# Antibody mutations against a DUF5615 family PIN-like protein

The target is a DUF5615 family PIN-like protein from Pseudomonadota: MKPPLLVNENFPAPALKRLRAAGFDVVAVTENMPGASDRVVLERARELGRWLVTFDRDYGELVFLHELQPPPAIVFIRQAPVPPDAPAEWLTSLLSDPALQAGYFITLGSKTIRRRALPQVA

The starting antibody Fv, numbered sequentially along each chain: VH: EVQLQQSGAEIVRSGASVKLSCAASGFNVTLNPMHWVKQRPEQGLEWIGWILELIDQTAYAPKFQGKATMTADTSSNTAYLQLSRLTSEDTAVYFCNGSQYTPSGGLFRYWGQGTTLTVSS VL: DVLMTQTPLSLPVSLGDQASISCRSSQSLLNSYGITLLEWYLQKPGQSPKLLIYKVSNRASGVPDRFSGSGSGTDFTLKISRVEAEDLGVYYCFQRSSSPFTFGGGTKLEIK

The two are predicted to dock like this:
Amino acid sequence: MKPPLLVNENFPAPALKRLRAAGFDVVAVTENMPGASDRVVLERARELGRWLVTFDRDYGELVFLHELQPPPAIVFIRQAPVPPDAPAEWLTSLLSDPALQAGYFITLGSKTIRRRALPQVA
Amino acid sequence: EVQLQQSGAEIVRSGASVKLSCAASGFNVTLNPMHWVKQRPEQGLEWIGWILELIDQTAYAPKFQGKATMTADTSSNTAYLQLSRLTSEDTAVYFCNGSQYTPSGGLFRYWGQGTTLTVSS
Amino acid sequence: DVLMTQTPLSLPVSLGDQASISCRSSQSLLNSYGITLLEWYLQKPGQSPKLLIYKVSNRASGVPDRFSGSGSGTDFTLKISRVEAEDLGVYYCFQRSSSPFTFGGGTKLEIK
């Protein structure tokens, strides 16, 4: 599947370029909302119906501990982006799974993919 | 049915360490926030900290920084609380708890039965 | 640390009475995200605490509708419309709006 994405400001530019070349619809925080707080980024992803892609664990804290309303999905990448364009390959592989659905917080590690249902949106 | 089964009562000498466990069934301890709470007689409830292994994060109350270490193990579905350099002030009942939202949107918080720790001189 | 002050410390009641328990925090519990994470617990003798109310006024799953929570800012109230024998025990308020998370000192609900 190719859900619309929002990538956080520390998402590597080479990976962003590769995702767009692969036909993904990607909004980048560095281009559209530089310096925005995590709350603002989360709210914007939700408003736009975009899957939030981040290396920051703080978004998990916001939705699970602080109970902010989530976007359709959050992809938390738990590995260093080396080489810088590697995240594009990781996301393309993840999103090719036909069983993958919106509504999850997804931890994308080097050997494992874990997912937990996001809190129900009111 | 969700159960949080805590390890049995401990009697430990001052200066030693202890590791308390909280094993879950029907609830995933590494995918949900887990909290630890201390209760001494006549001193009420004290929050120790929380762990969410899913995002590799812990937080401790300042009083417990350096005293307590929380971990969680995916394969055994068990959360742990290690207490170091034990003193008589550590004699208490220790609870684990975790929460999740139901499909209907209600919050459920599950508590272990508590573990009594006695620190002897 | 946020100090949570409960009143009264002891609340003797007859069965069927309404009970009201107050919790006051030393600072606003409206966090930087616009959410108030104030909870109420009941601990019966020999048992673990049980969640009654979360986010000020939401009843947890399985909690009877005779329990209601209200308040904002620094002032919060738990009400029990008709006290039953199973409601006896110690009630705690708990805030998780500001770390470290803190409990109130407790209110013992008991038969007079």
């Amino acid at each position: 599947m190719k859900p619309p994405l929002l990538v956080n400001e520390n998402f590597p530019a080479p990976a962003l370029k590769r995702l767009r070349a692969a036909g993904f619809d990607v909004v980048a925080v560095t281009e559209n909302m530089p310096g925005a707080s995590d709350r603002v980024v989360l709210e914007r992803a939700r408003e736009l119906g975009r899957w939030l892609v981040t290396f920051d664990r703080d978004y998990g804290e916001l939705v699970f501990l602080h109970e902010l309303q989530p976007p359709p999905a959050i992809v938390f990448i738990r590995q260093a982006p080396v080489p810088p364009d590697a995240p594009a390959e990781w996301l393309t592989s993840l999103l090719s799974d036909p069983a993958l659905q919106a509504g999850y917080f997804i931890t994308l590690g080097s050997k494992t993919i874990r997912r937990r249902a996001l809190p129900q949106v009111a | 049915e969700v159960q949080l089964q805590q390890s049995g009562a401990e009697i430990v000498r001052s200066g030693a360490s202890v590791k308390l466990s909280c094993a879950a069934s029907g609830f995933n301890v590494t995918l949900n926030p887990m909290h630890w709470v201390k209760q001494r007689p006549e001193q009420g409830l004290e929050w120790i900290g929380w762990i969410l292994e899913l995002i590799d994060q812990t937080a401790y109350a300042p009083k417990f920084q350096g005293k307590a270490t929380m971990t969680a193990d995916t394969s055994s579905n068990t959360a742990y609380l290690q207490l170091s350099r034990l003193t008589s002030e550590d004699t208490a009942v220790y609870f684990c708890n975790g929460s999740q939202y139901t499909p209907s949107g209600g919050l459920f918080r599950y508590w272990g039965q508590g573990t009594t720790l006695t620190v002897s001189s | 640390d946020v100090l949570m002050t409960q009143t009264p410390l002891s609340l003797p009641v007859s069965l069927g009475d309404q009970a009201s328990i107050s919790c006051r925090s030393s600072q606003s519990l409206l966090n930087s995200y616009g959410i108030t994470l104030l909870e109420w617990y009941l601990q019966k003798p020999g048992q673990s605490p049980k969640l009654l109310i979360y986010k000020v006024s939401n009843r947890a799953s399985g909690v009877p509708d005779r329990f209601s929570g209200s308040g904002s800012g620094t002032d919060f109230t738990l009400k029990i419309s008709r006290v039953e024998a199973e409601d006896l025990g110690v009630y705690y308020c708990f805030q998780r709006s500001s770390s470290p998370f803190t409990f109130g000192g407790g209110t013992k609900l008991e038969i007079k």

All structures and binding effects here come from computed models of the complex, not from measurements.

## The heavy-chain loops and their light-chain neighbours

Trial 1 mutates S to R at position H:104 in CDR-H3 (H: and L: mark the heavy and light chains; target residues have no prefix). Predicted affinity is essentially unchanged. Neither version docks convincingly, so the starting design remains the parent.

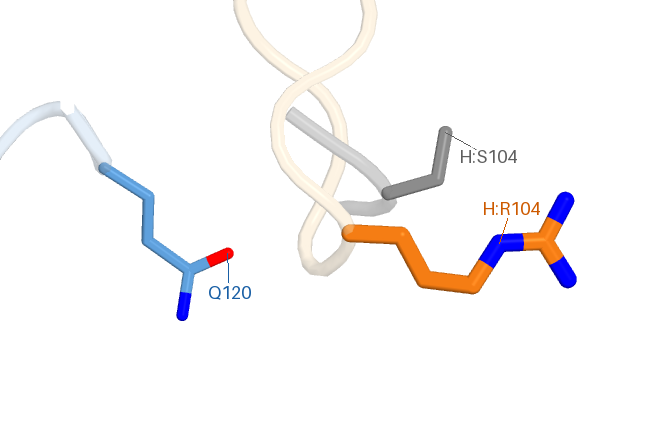
S to R at position H:104 near target Q120, with the old side chain gray, the new one orange and the target blue. Dashes in these pictures mark polar contacts in a single prediction; some don't hold up in repeat predictions, and the text doesn't count them.

Trial 2 combines Y to I at position H:101 with R to S at position L:96, and is expected to hurt. Both CDR3 loops give up a large side chain, but without a reliable pose no contact explains the decline. Neither mutation is kept.

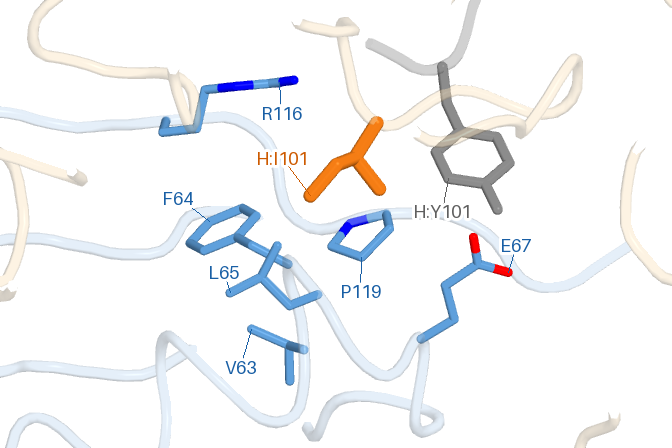
Y to I at position H:101, with target V63, F64, L65, E67, R116 and P119.

In trial 3, T to I at position H:30 and I to R at position H:55 are predicted to impair binding. The placement is still too uncertain to say why, and the parent stays.

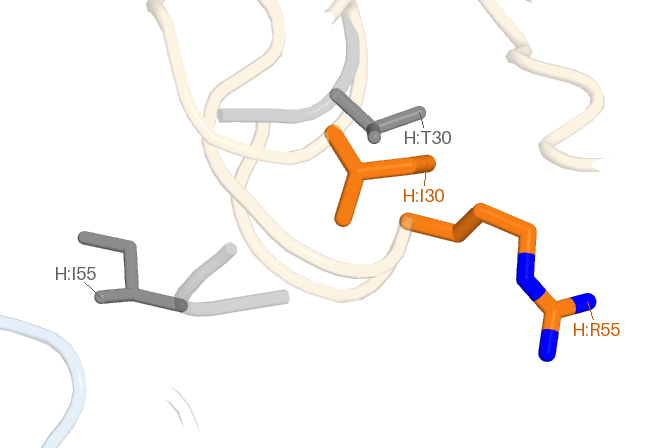
The mutations at H:30 and H:55, with the old binder overlaid on the new pose and no target residue near enough to draw.

Trial 4 pairs Q to K at position H:57 with K to L at position L:55, and the modelled interface improves greatly. A well-defined complex appears. In CDR-H2, H:K57 lies against target R57 and forms salt bridges with D58 and E61, an acidic helical patch that suits a positive charge better than a neutral amide. In CDR-L2, L:L55 only grazes E67. The salt bridges are the likelier explanation, though neither mutation is tested alone. Both enter the parent.

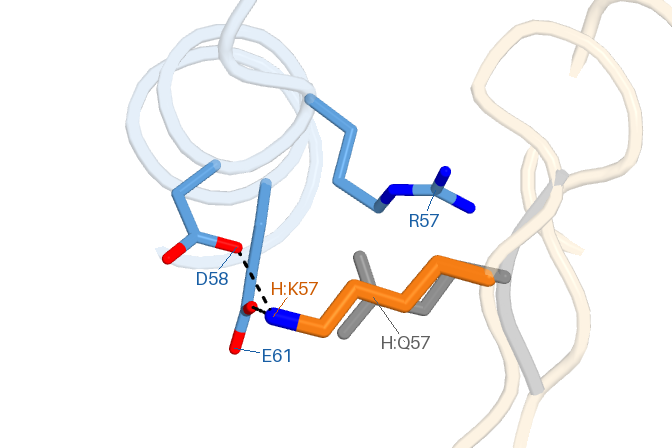
Q to K at position H:57, with target R57, D58 and E61.

Trial 5, P to V at position H:103, has a strongly negative predicted effect. The proline hardly reaches Q120, yet without it the model no longer settles on a pose. Its ring may hold CDR-H3 in a useful shape, and it is retained.

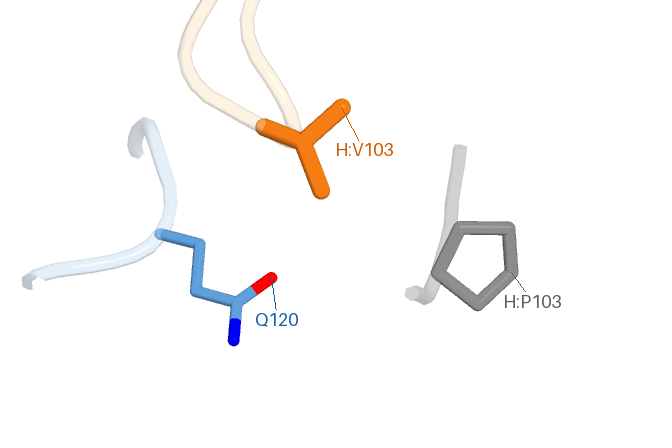
P to V at position H:103 near target Q120, with the variant overlaid on the parent's pose.

With L to I at position H:31 and K to I at position H:57, trial 6 gives much lower predicted affinity. H:31 keeps its backbone hydrogen bond to R116 and adds packing against R114. H:I57, however, cannot form salt bridges and only brushes R57 and E61. H:P33 also leaves L65, H:W50 leaves E61, and H:E53 loses its salt bridge to R114, while L:F101 picks up L65. Removing the lysine's charge is the probable cause, and the pair is dropped.

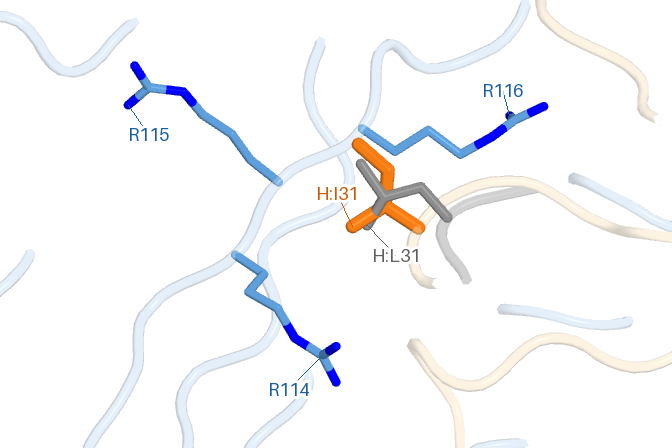
L to I at position H:31, with target R114, R115 and R116.

Trial 7 changes N to W at position H:32 in CDR-H1, which is expected to hurt badly. The asparagine hydrogen-bonds to R116, whereas the tryptophan variant has no dependable pose. The indole may simply be too bulky here, so asparagine stays.

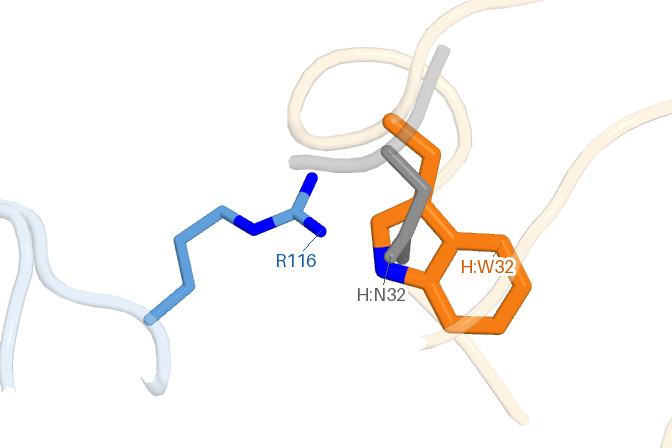
N to W at position H:32, with target R116.

## CDR-L1 and CDR-H2

Trial 8, I to K at position L:35, is predicted to improve binding. The isoleucine lightly touches H66, E67 and L68, and the lysine is similarly loose against H66, E67, V121 and A122. A flexible positive side chain plausibly suits the surroundings of acidic E67, although no salt bridge appears and the contacts leave the gain largely unexplained. This becomes the parent.

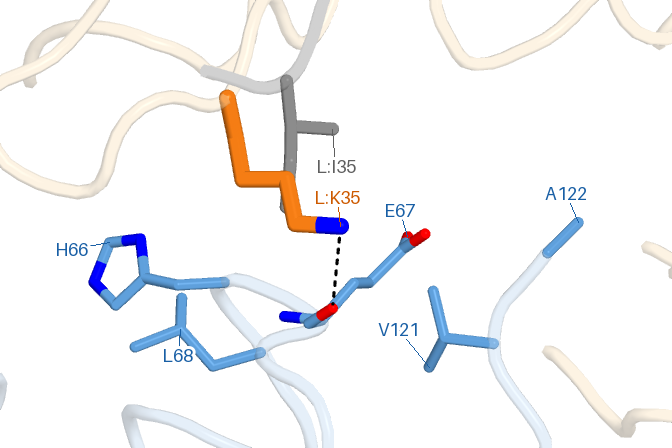
I to K at position L:35, with target H66, E67, L68, V121 and A122.

In trial 9, L to F at position H:52, the modelled interface deteriorates. Either side chain rests against F64, but with phenylalanine H:P33 and H:L54 lose F64, and H:I55 loses its packing on R57. The larger ring seems to crowd its neighbours in this parent, which keeps leucine.

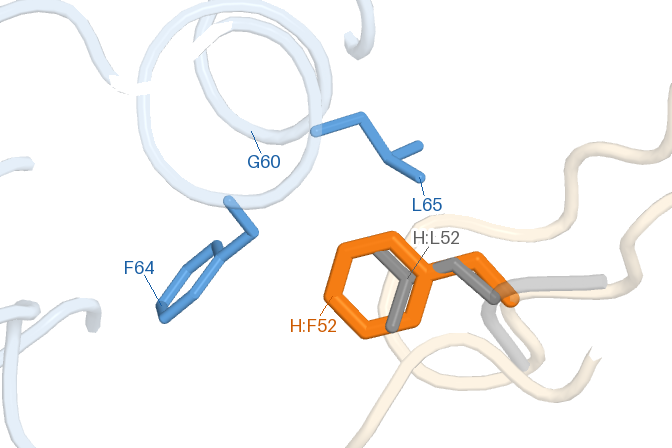
L to F at position H:52, with target G60, F64 and L65.

Trial 10 makes I to V at position H:55 and S to I at position L:32, and predicted affinity is lower. H:I55 fits among R57, G60, E61, F76 and F105. The shorter valine gives up G60, E61 and a backbone hydrogen bond to R57, and neighbouring H:D56 loses its salt bridge to R57. Meanwhile, L:32 trades a backbone hydrogen bond to R39 for a faint contact. Either mutation could be responsible, and both are discarded.

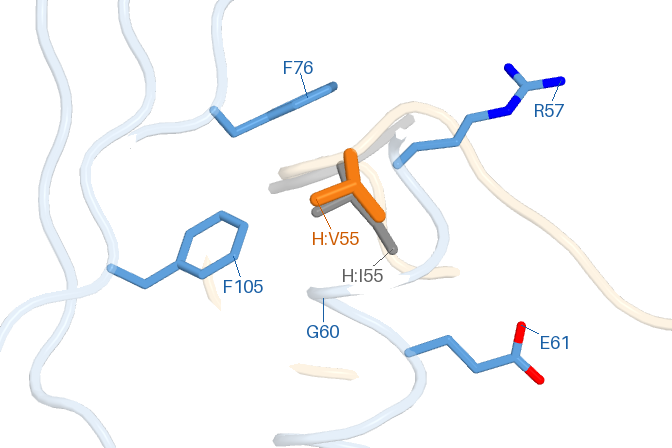
I to V at position H:55, with target R57, G60, E61, F76 and F105.

## The heavy chain along the target's helix and strands

For trial 11, K to R at position H:57 with Y to F at position H:101, the predicted effect is strongly negative. The arginine keeps the E61 salt bridge but loses D58 and brings its charge close to target R57. Phenylalanine still lies against E67 and P119 but lacks the hydroxyl that hydrogen-bonds to E67. H:P33 also slips off F64. Each conservative swap thus removes a specific polar interaction, and neither is carried forward.

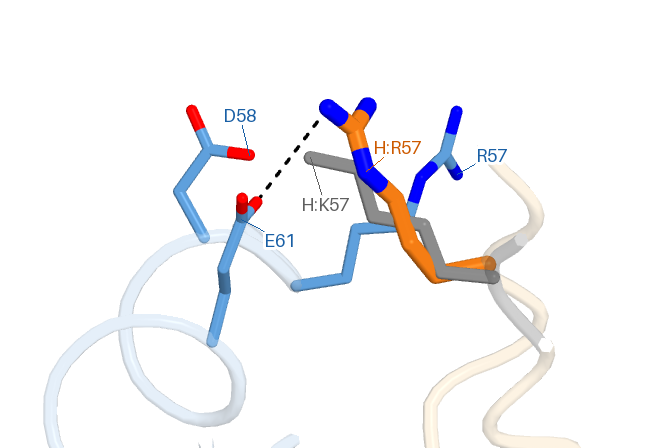
K to R at position H:57, with target R57, D58 and E61.

Trial 12 introduces P to V at position H:33 and L to D at position H:54, and is expected to help. H:L54 packs against F64, F105 and R116. The aspartate instead forms salt bridges with R114 and R116, a hydrogen bond with T107 and a backbone hydrogen bond with R78. H:V33 keeps L65 but lets go of F64.

Nearby, H:N28 gains a hydrogen bond to R114, and H:K57 and H:Y101 add packing on E61 and L118, respectively. H:N32 loses its bond to R116 and H:L52 loosens from F64. Matching an acid to the arginine-rich strand probably outweighs the lost packing, though the valine's share is unknown. Both join the parent.

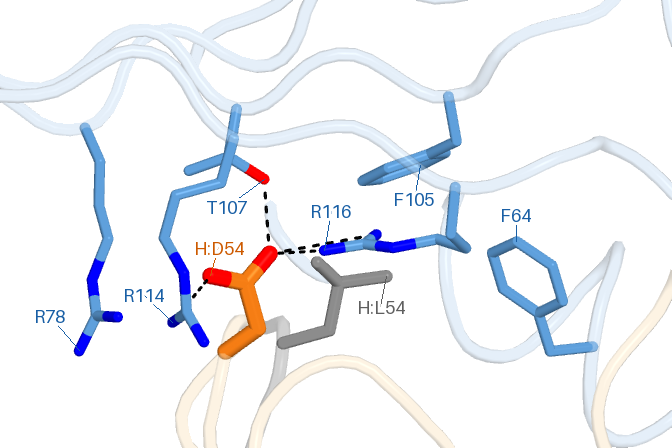
L to D at position H:54, with target F64, R78, F105, T107, R114 and R116.

Trial 13, Y to S at position H:101, lowers predicted affinity. Tyrosine spans F64, A117, L118 and P119 while hydrogen-bonding to E67, and serine barely reaches P119. H:N32 regains its bond to R116, but H:D54 loses its packing and salt bridge there. A hydroxyl without the ring's reach appears insufficient, so tyrosine stays.

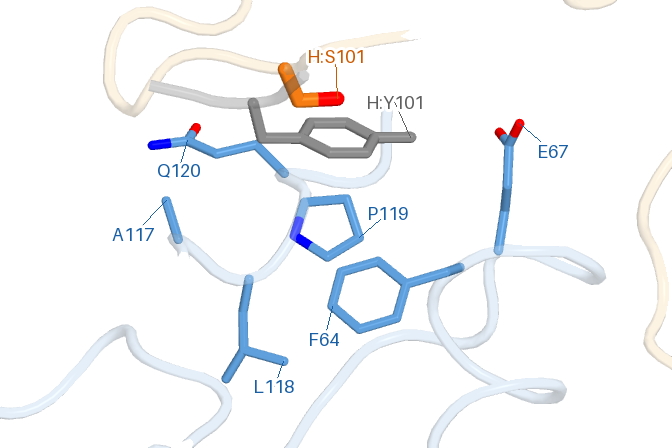
Y to S at position H:101, with target F64, E67, A117, L118, P119 and Q120.

## The two ends of the target helix

Trial 14 mutates Y to L at position L:33 in CDR-L1, with little predicted effect. Leucine preserves packing against R39 and H66 but misses L68, and H:I55 loses contact with E61. An aromatic ring seems dispensable here, but with no gain the parent is unchanged.

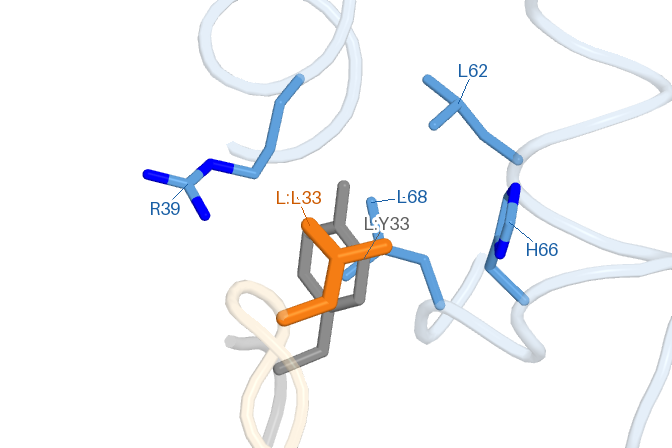
Y to L at position L:33, with target R39, L62, H66 and L68.

Trial 15 combines L to F at position H:52 with N to S at position L:31, and predicted affinity is higher. H:L52 now only skims G60 and F64, while phenylalanine packs against both. L:31 loses a slight contact with H66, and packing of H:D54 on R116 and H:K57 on E61 also goes. Unlike in trial 9, the parent carries H:V33 and H:D54, which may leave room for the ring, although the serine could also contribute. Both mutations are kept.

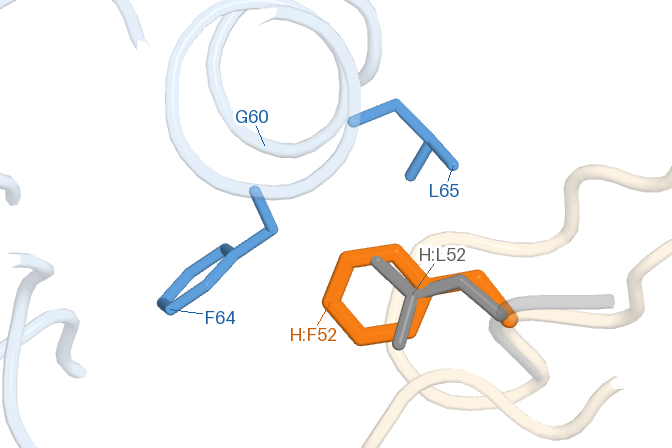
L to F at position H:52, with target G60, F64 and L65.

Trial 16, I to V at position H:55 with Y to P at position L:33, is predicted to impair binding severely. Valine again falls short of G60 and E61. Proline retains L68 but loses the tyrosine's contacts with R39, L62 and H66, and may distort CDR-L1. New packing of H:F52 on R116 and L:F101 on L65 does not compensate, and the pair is rejected.

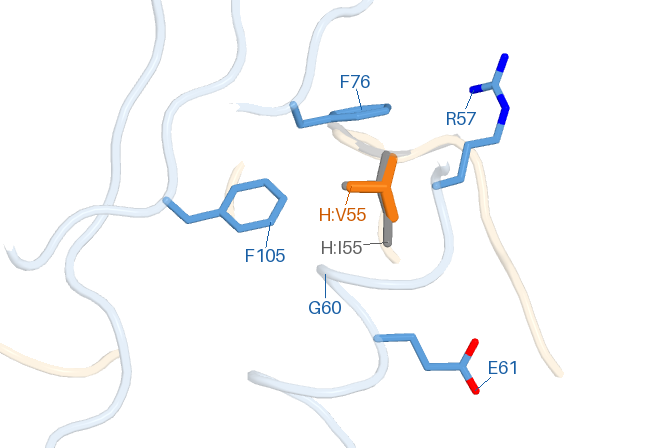
I to V at position H:55, with target R57, G60, E61, F76 and F105.

## The whole interface

The best design comes from trial 15, with a confidently modelled interface and much higher predicted affinity than the start: VH: EVQLQQSGAEIVRSGASVKLSCAASGFNVTLNVMHWVKQRPEQGLEWIGWIFEDIDKTAYAPKFQGKATMTADTSSNTAYLQLSRLTSEDTAVYFCNGSQYTPSGGLFRYWGQGTTLTVSS VL: DVLMTQTPLSLPVSLGDQASISCRSSQSLLSSYGKTLLEWYLQKPGQSPKLLIYLVSNRASGVPDRFSGSGSGTDFTLKISRVEAEDLGVYYCFQRSSSPFTFGGGTKLEIK

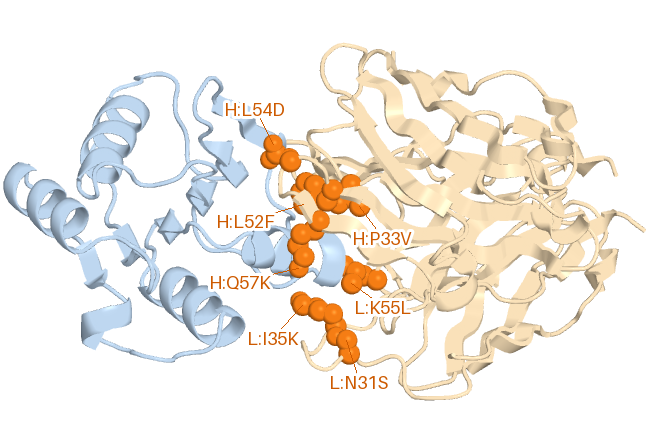
The final complex, with the target pale blue, the binder pale orange and side chains that differ from the start as orange spheres.

The predictions favor a CDR-H2 that matches the target's charges: lysine at H:57 for D58 and E61, aspartate at H:56 for R57, and acids at H:53 and H:54 for the patch formed by R78, R114 and R116. Between these they favor hydrophobic packing, with isoleucine at H:55 against F76 and F105, and H:W50 and H:V33 on L65. Phenylalanine at H:52 is favored only in the later design, so its value seems to depend on its neighbours.

Around E67, the models favor tyrosine at H:101 and lysine at L:35, with L:R96 supplying a salt bridge. L:33 accepts either tyrosine or leucine against R39 and H66.

The clearest things to avoid are valine in place of H:P103, tryptophan at H:32 and serine at H:101. Replacing H:K57, shortening H:I55 and putting proline at L:33 also look unfavorable, though each is only seen alongside another mutation.